Designing an antibody Fv against co-chaperonin GroES

Target, GroES: MATATAHATKSATKSATKLQPLGDRVVIKPTPREEMTKSGIVLPDTAKEKPQEGTVIAVGPGRILDDGKREAMDVKQGQKVLYAKYAGTEFKVEGEDLLIVSQKDILAVVQD

Starting Fv, with each chain numbered sequentially: VH: EVTLKESGPALVKPTQTLTLTCTFSGFSLDDLLTEVGWIRQPPGKALEWLANIDASDDKYYNPSLKNRLTISKDTSKNQVVLTMTNMDPVDTATYYCARRRFGKIDVWGQGTMVTVSS VL: DIQMTQSPSSLSASVGDRVTITCLASEDIDDRLAWYQQKPGKAPKLLIYAADRLHSGVPSRFSGSGSGTDYTLTISSLQPEDFATYYCQQTYTALLTFGGGTKVEIK

All structures and outcomes here are computed rather than measured, with the effect of each change inferred from a predicted model of the interface.

1. True or false: heavy-chain L32P would cost the binder some of its predicted binding. Result: False; predicted binding improves. In CDR-H1, Leu32 rests against target Met36 and Gln52, whereas the proline meets target Pro32. Elsewhere, heavy-chain Tyr60 gains a hydrogen bond to target Lys50 and light-chain Arg32 a salt bridge to target Glu49, while some other hydrogen bonds disappear. Proline restricts the backbone, so it may reseat the loop. This variant becomes the running best.

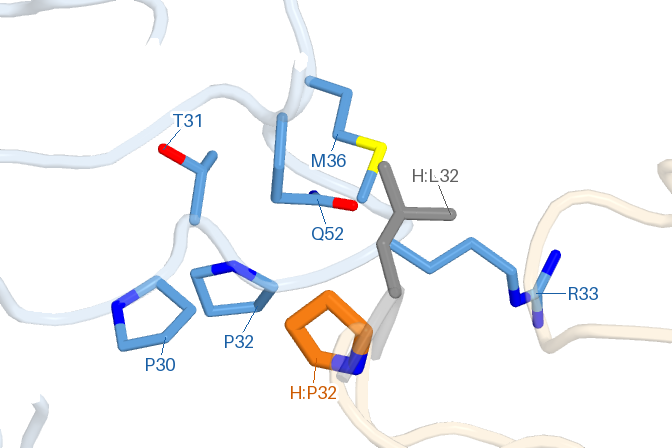
Heavy-chain L32P near target Pro32, Met36 and Gln52, with the old side chain gray, the new one orange and target residues blue. Dashes in these pictures mark polar contacts in a single prediction; the text counts only contacts that most of the models share.

2. What happens to binding with heavy-chain E35I and light-chain R32L? Result: It likely falls sharply. Heavy-chain Glu35 forms a salt bridge with target Lys85 and a hydrogen bond with target Tyr86, while light-chain Arg32 pairs with target Glu49 and Asp105. Hydrocarbon side chains can make none of these bonds. However, the variant cannot be placed reliably on the target, and neither change can be blamed alone. Both are dropped.

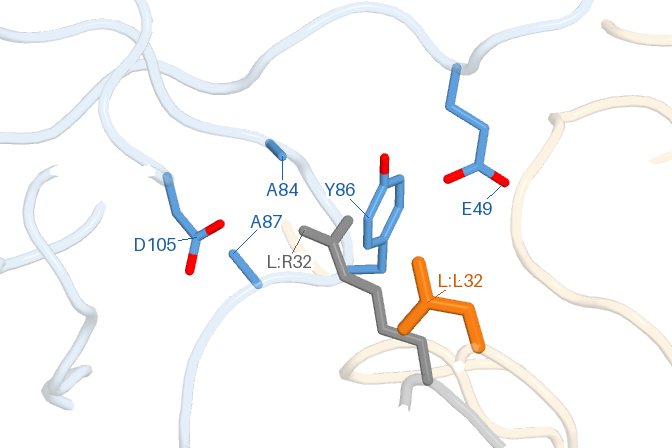
Light-chain R32L near target Glu49, Ala87 and Asp105.

3. Does heavy-chain E35D hurt binding? Result: Yes, the predicted loss is large. Aspartate keeps the charge of Glu35 but is one carbon shorter, so in this setting it may struggle to reach target Lys85 and Tyr86. No dependable bound structure emerges to check that idea. The running best keeps Glu35.

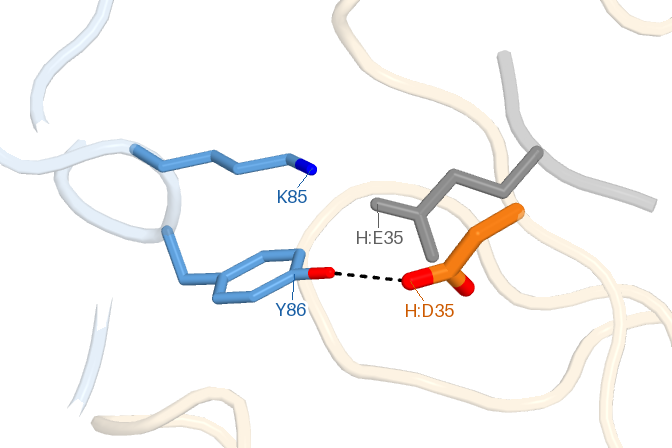
Heavy-chain E35D beside target Lys85 and Tyr86.

4. True or false: heavy-chain R100H would weaken predicted binding. Result: True, and by a wide margin. Arg100 in CDR-H3 lies against target Tyr86. Histidine is shorter and usually neutral, and may fail to supply a contact that this version of the binder relies on. Its placement is too uncertain to explain the loss, and the change is set aside.

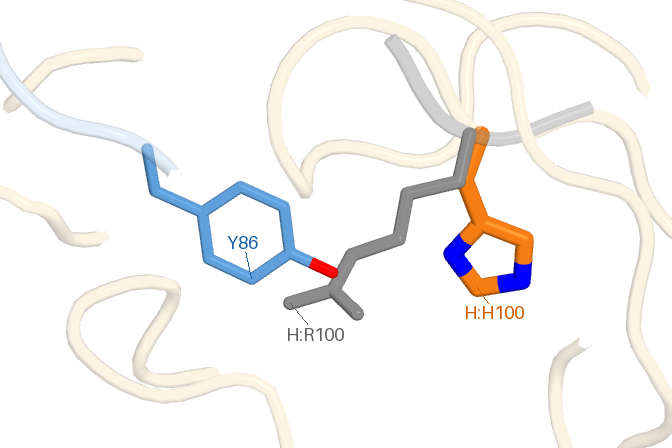
Heavy-chain R100H beside target Tyr86.

5. What happens to binding in the heavy-chain Y60D and F102P variant? Result: It likely goes up. In CDR-H2, Asp60 replaces the tyrosine's hydrogen bond and packing at target Lys50 with a salt bridge. In CDR-H3, Pro102 keeps the phenylalanine's contacts with target Glu90 and Leu99, and neighbouring Gly103 gains a backbone hydrogen bond to target Tyr86, although heavy-chain Arg101 loses its bridge to target Asp97. Charge pairing, loop shape or both could account for the gain. Both changes enter the running best.

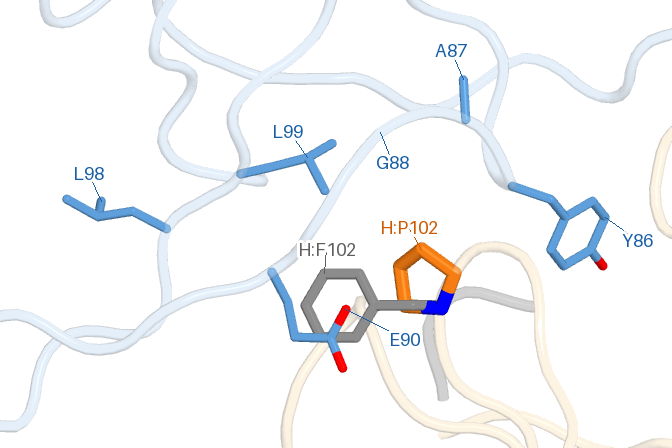
Heavy-chain F102P near target Tyr86, Glu90 and Leu99.

6. Do heavy-chain R100F and R101Y hurt binding? Result: Yes, modelled binding drops steeply. Phe100 does not maintain the arginine's contact with target Tyr86, and Tyr101 touches target Glu90 without the former salt bridge. Heavy-chain Glu35 also loses its hold on target Tyr86. Removing positive charge beside an acidic patch plausibly contributes, though the two changes are not separated here. Neither is kept.

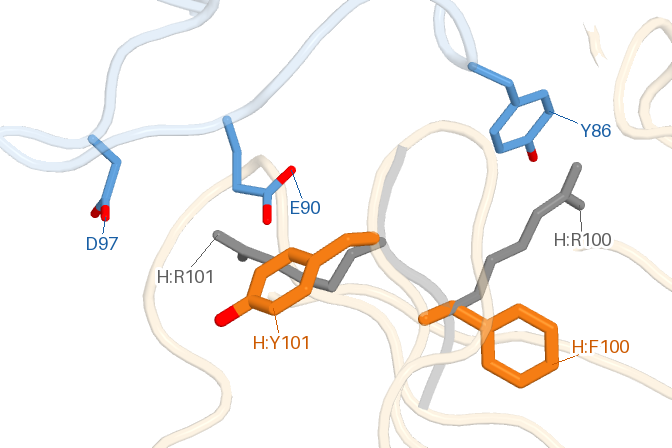
Heavy-chain R100F and R101Y near target Tyr86, Glu90 and Asp97.

7. True or false: heavy-chain A55S with G103S would cost some binding. Result: False; predicted binding is retained. Ser55 loses the backbone hydrogen bond that alanine makes to target Arg33. Ser103 preserves the backbone pairing with target Tyr86 and adds hydrogen bonds to the backbone of target Tyr86 and Gly88. The gains and losses may cancel, and the running best is unchanged.

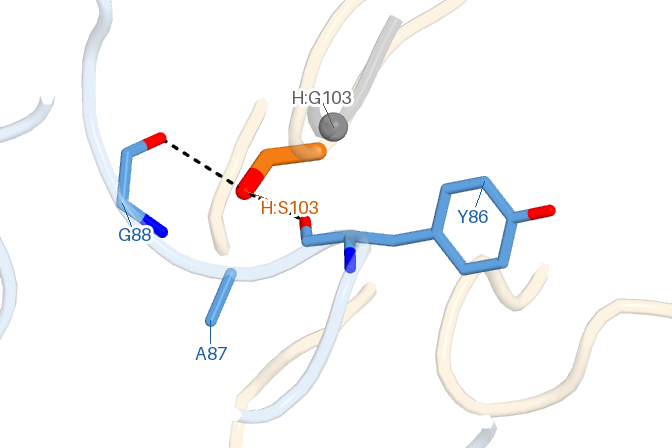
Heavy-chain G103S beside target Tyr86, Ala87 and Gly88.

8. What happens to binding with heavy-chain D31T and E35D? Result: It likely stays put. Thr31 removes a negative charge near target Asp97 and only grazes that residue. Asp35 loses the salt bridge to target Lys85 but keeps its hydrogen bond and packing with target Tyr86. E35D alone fares badly in variant 3, so either relief of repulsion or the changes adopted since may cushion it. Neither change is carried forward.

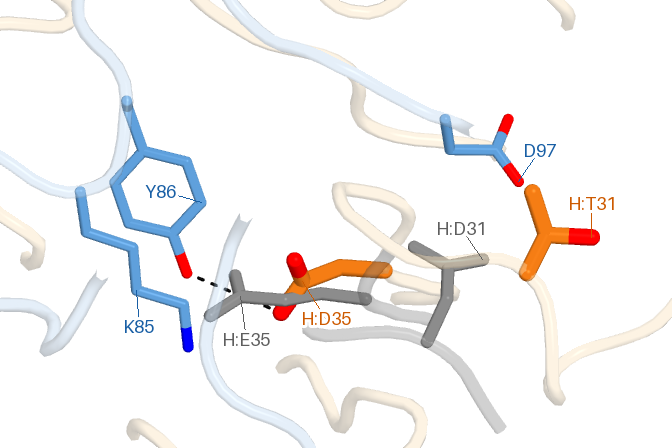
Heavy-chain D31T and E35D near target Lys85, Tyr86 and Asp97.

9. Does light-chain R53S hurt binding? Result: No, computed binding is essentially unchanged. Arg53 in CDR-L2 hydrogen-bonds to target Thr89, while the shorter serine makes no lasting contact. That bond seems to add little, perhaps because water can satisfy the same groups. The running best keeps Arg53.

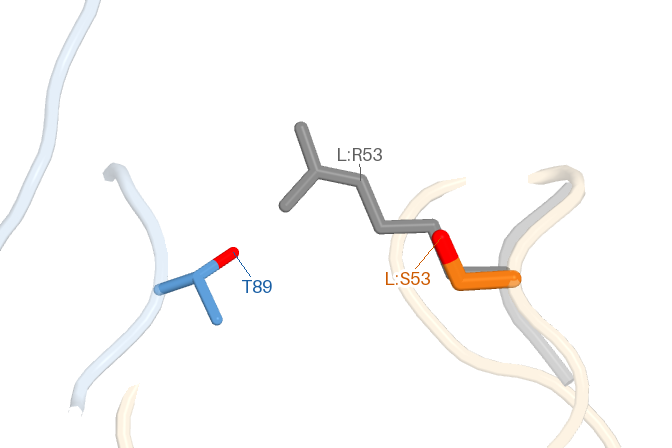
Light-chain R53S beside target Thr89.

10. True or false: heavy-chain D60E would reduce binding. Result: False; binding is expected to hold about level. Glutamate forms a salt bridge with target Lys50 just as aspartate does, although light-chain Thr93 loses contact with target Lys48. The flexible lysine can probably accommodate an acid of either length. Heavy-chain Asp60 stays.

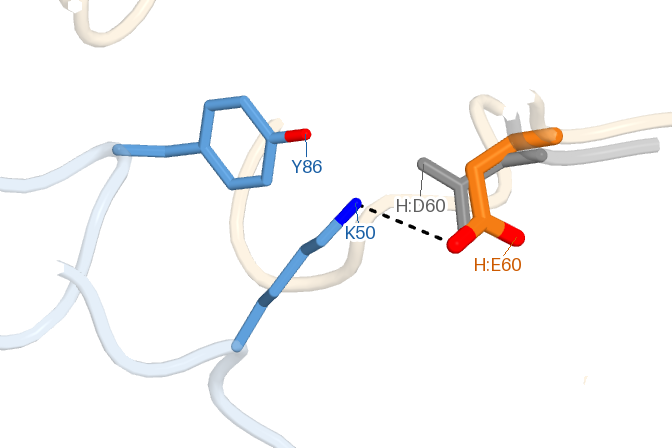
Heavy-chain D60E near target Lys50 and Tyr86.

11. What happens to binding in the heavy-chain S56Y and R100H variant? Result: It likely rises. In CDR-H2, Ser56 touches only target Arg33. Tyr56 spreads across target Arg33, Met36 and Gln52, and hydrogen-bonds to Gln52 and the backbone of target Thr31. His100 gives up the contact with target Tyr86, while heavy-chain Leu33 gains packing and Arg101 a salt bridge at target Asp97. Given variant 4, the tyrosine is the more plausible source of the gain, but it is not tested alone. Both changes join the running best.

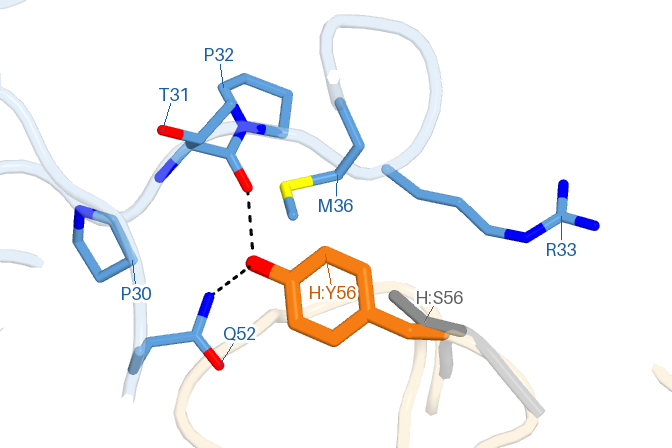
Heavy-chain S56Y among target Thr31, Arg33, Met36 and Gln52.

12. Does heavy-chain R101Y on its own hurt binding? Result: Yes, predicted binding declines. Arg101 forms salt bridges with target Glu90 and Asp97. Tyrosine still leans on Glu90 but makes neither bridge, and heavy-chain Pro102 loses its contact with that glutamate. This single change suggests that the acidic patch needs positive charge as well as bulk. Arg101 stays.

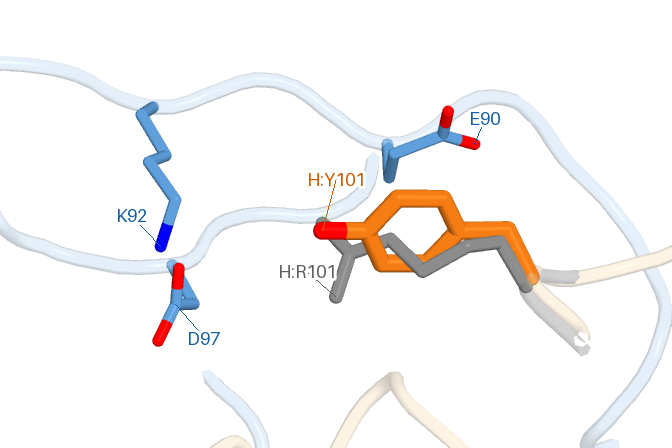
Heavy-chain R101Y near target Glu90, Lys92 and Asp97.

13. True or false: heavy-chain E35I with Y56V would cost some binding. Result: True, a loss is predicted. Ile35 touches target Lys85 and Tyr86 without the glutamate's polar bonds, and heavy-chain Asp58 picks up a salt bridge to that lysine. Val56 still meets target Arg33 and Met36 but loses the tyrosine's links to target Thr31 and Gln52. Lost polar bonding at either site could be responsible. Both changes are dropped.

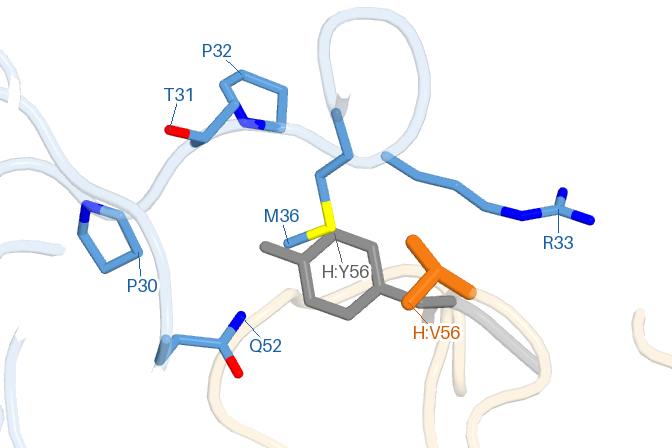
Heavy-chain Y56V among target Thr31, Arg33, Met36 and Gln52.

14. What happens to binding in the heavy-chain Y56L variant? Result: It likely goes down. Leucine keeps only the contact with target Arg33, giving up packing against target Met36 and Gln52 and the hydrogen bonds to target Thr31 and Gln52. Hydrophobic bulk appears to be a poor substitute for the reach of a ring tipped with a hydroxyl. The running best keeps Tyr56.

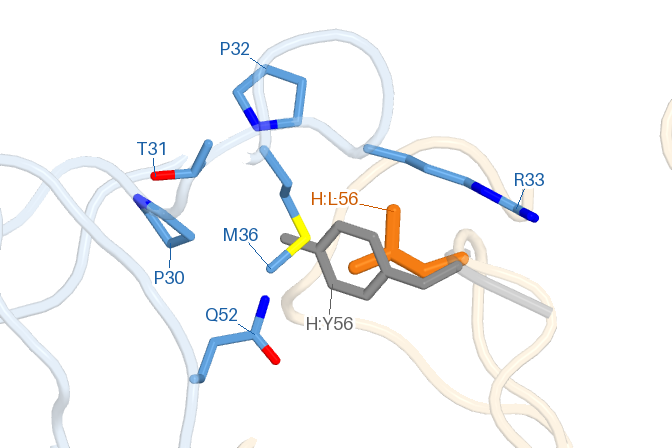
Heavy-chain Y56L near target Thr31, Arg33, Met36 and Gln52.

15. Does light-chain Y49T hurt binding? Result: No, modelled binding is about the same. This framework tyrosine only brushes target Thr89, and threonine makes no consistent contact, so there is probably little to lose. The running best stays as it is.

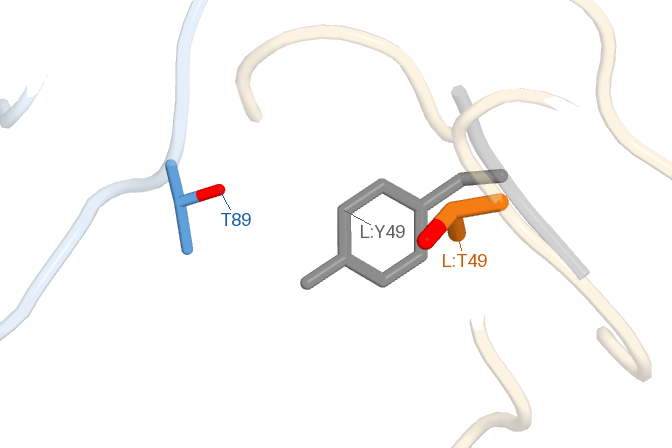
Light-chain Y49T beside target Thr89.

16. True or false: heavy-chain R101G with G103F would weaken binding. Result: True; predicted binding falls a long way. Gly101 has no side chain to pair with target Glu90 and Asp97. Phe103 lies along target Tyr86, Ala87 and Gly88 but forfeits the glycine's backbone hydrogen bond to Tyr86, and heavy-chain Pro102 parts from target Leu99. Lost charge and a displaced loop may both contribute. Neither change is kept.

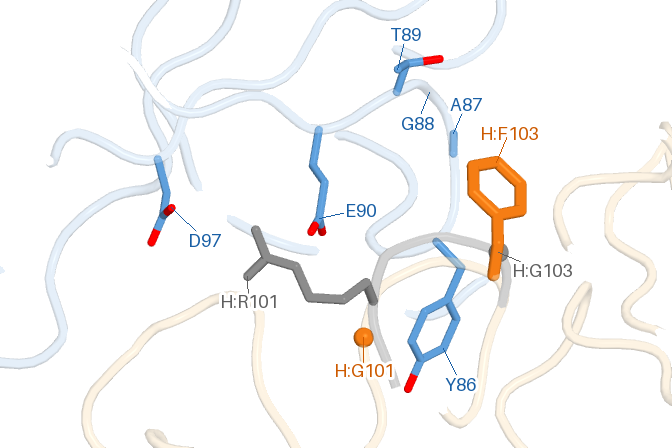
Heavy-chain R101G and G103F near target Tyr86, Ala87, Gly88, Glu90 and Asp97.

The best design overall is variant 11, which carries heavy-chain L32P, S56Y, Y60D, R100H and F102P with the starting light chain. It is predicted to bind far better than the starting design, and its modelled interface is moderately confident.

Final Fv: VH: EVTLKESGPALVKPTQTLTLTCTFSGFSLDDPLTEVGWIRQPPGKALEWLANIDAYDDKDYNPSLKNRLTISKDTSKNQVVLTMTNMDPVDTATYYCARHRPGKIDVWGQGTMVTVSS VL: DIQMTQSPSSLSASVGDRVTITCLASEDIDDRLAWYQQKPGKAPKLLIYAADRLHSGVPSRFSGSGSGTDYTLTISSLQPEDFATYYCQQTYTALLTFGGGTKVEIK

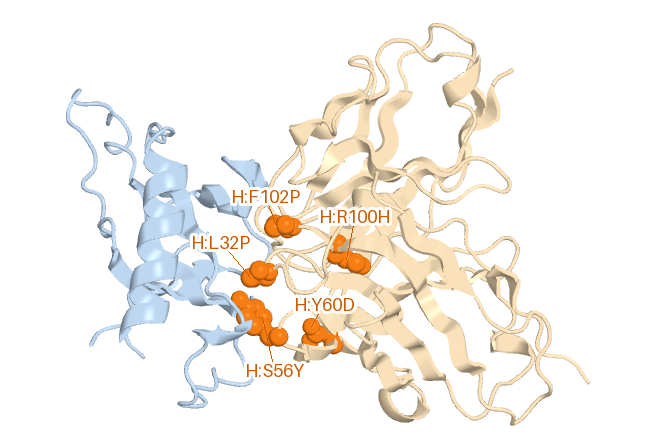
The whole final complex, with the target pale blue, the binder pale orange and the side chains that differ from the start as orange spheres.

What does GroES want from a binder? The predictions favor charges matched patch by patch. Heavy-chain position 101 is best served by a positive side chain facing target Glu90 and Asp97. Acidic side chains suit the target's lysines: heavy-chain Glu35 and Asp54 face target Lys85, and either aspartate or glutamate at heavy-chain 60 pairs with target Lys50. Light-chain Arg32 bridges target Glu49 and Asp105, though its contribution is not isolated.

The predictions also favor tyrosine at heavy-chain 56, where it combines packing and hydrogen bonding among target Thr31, Arg33, Met36 and Gln52. Proline is preferred to leucine at heavy-chain 32, and it suits heavy-chain 102 in combination with Y60D. A small residue at heavy-chain 103, glycine or serine, preserves the backbone bond to target Tyr86. Light-chain 49 and 53 tolerate the smaller polar residues tried.

The predictions argue against aliphatic replacements at heavy-chain 56 and against removing the charge at heavy-chain 101. Isoleucine at heavy-chain 35, phenylalanine at heavy-chain 100 or 103, and leucine at light-chain 32 are also suspect, although each appears only in paired changes. Heavy-chain E35D and R100H call for care: each causes a large predicted loss alone in an earlier design, yet is tolerated with a partner change in a later one.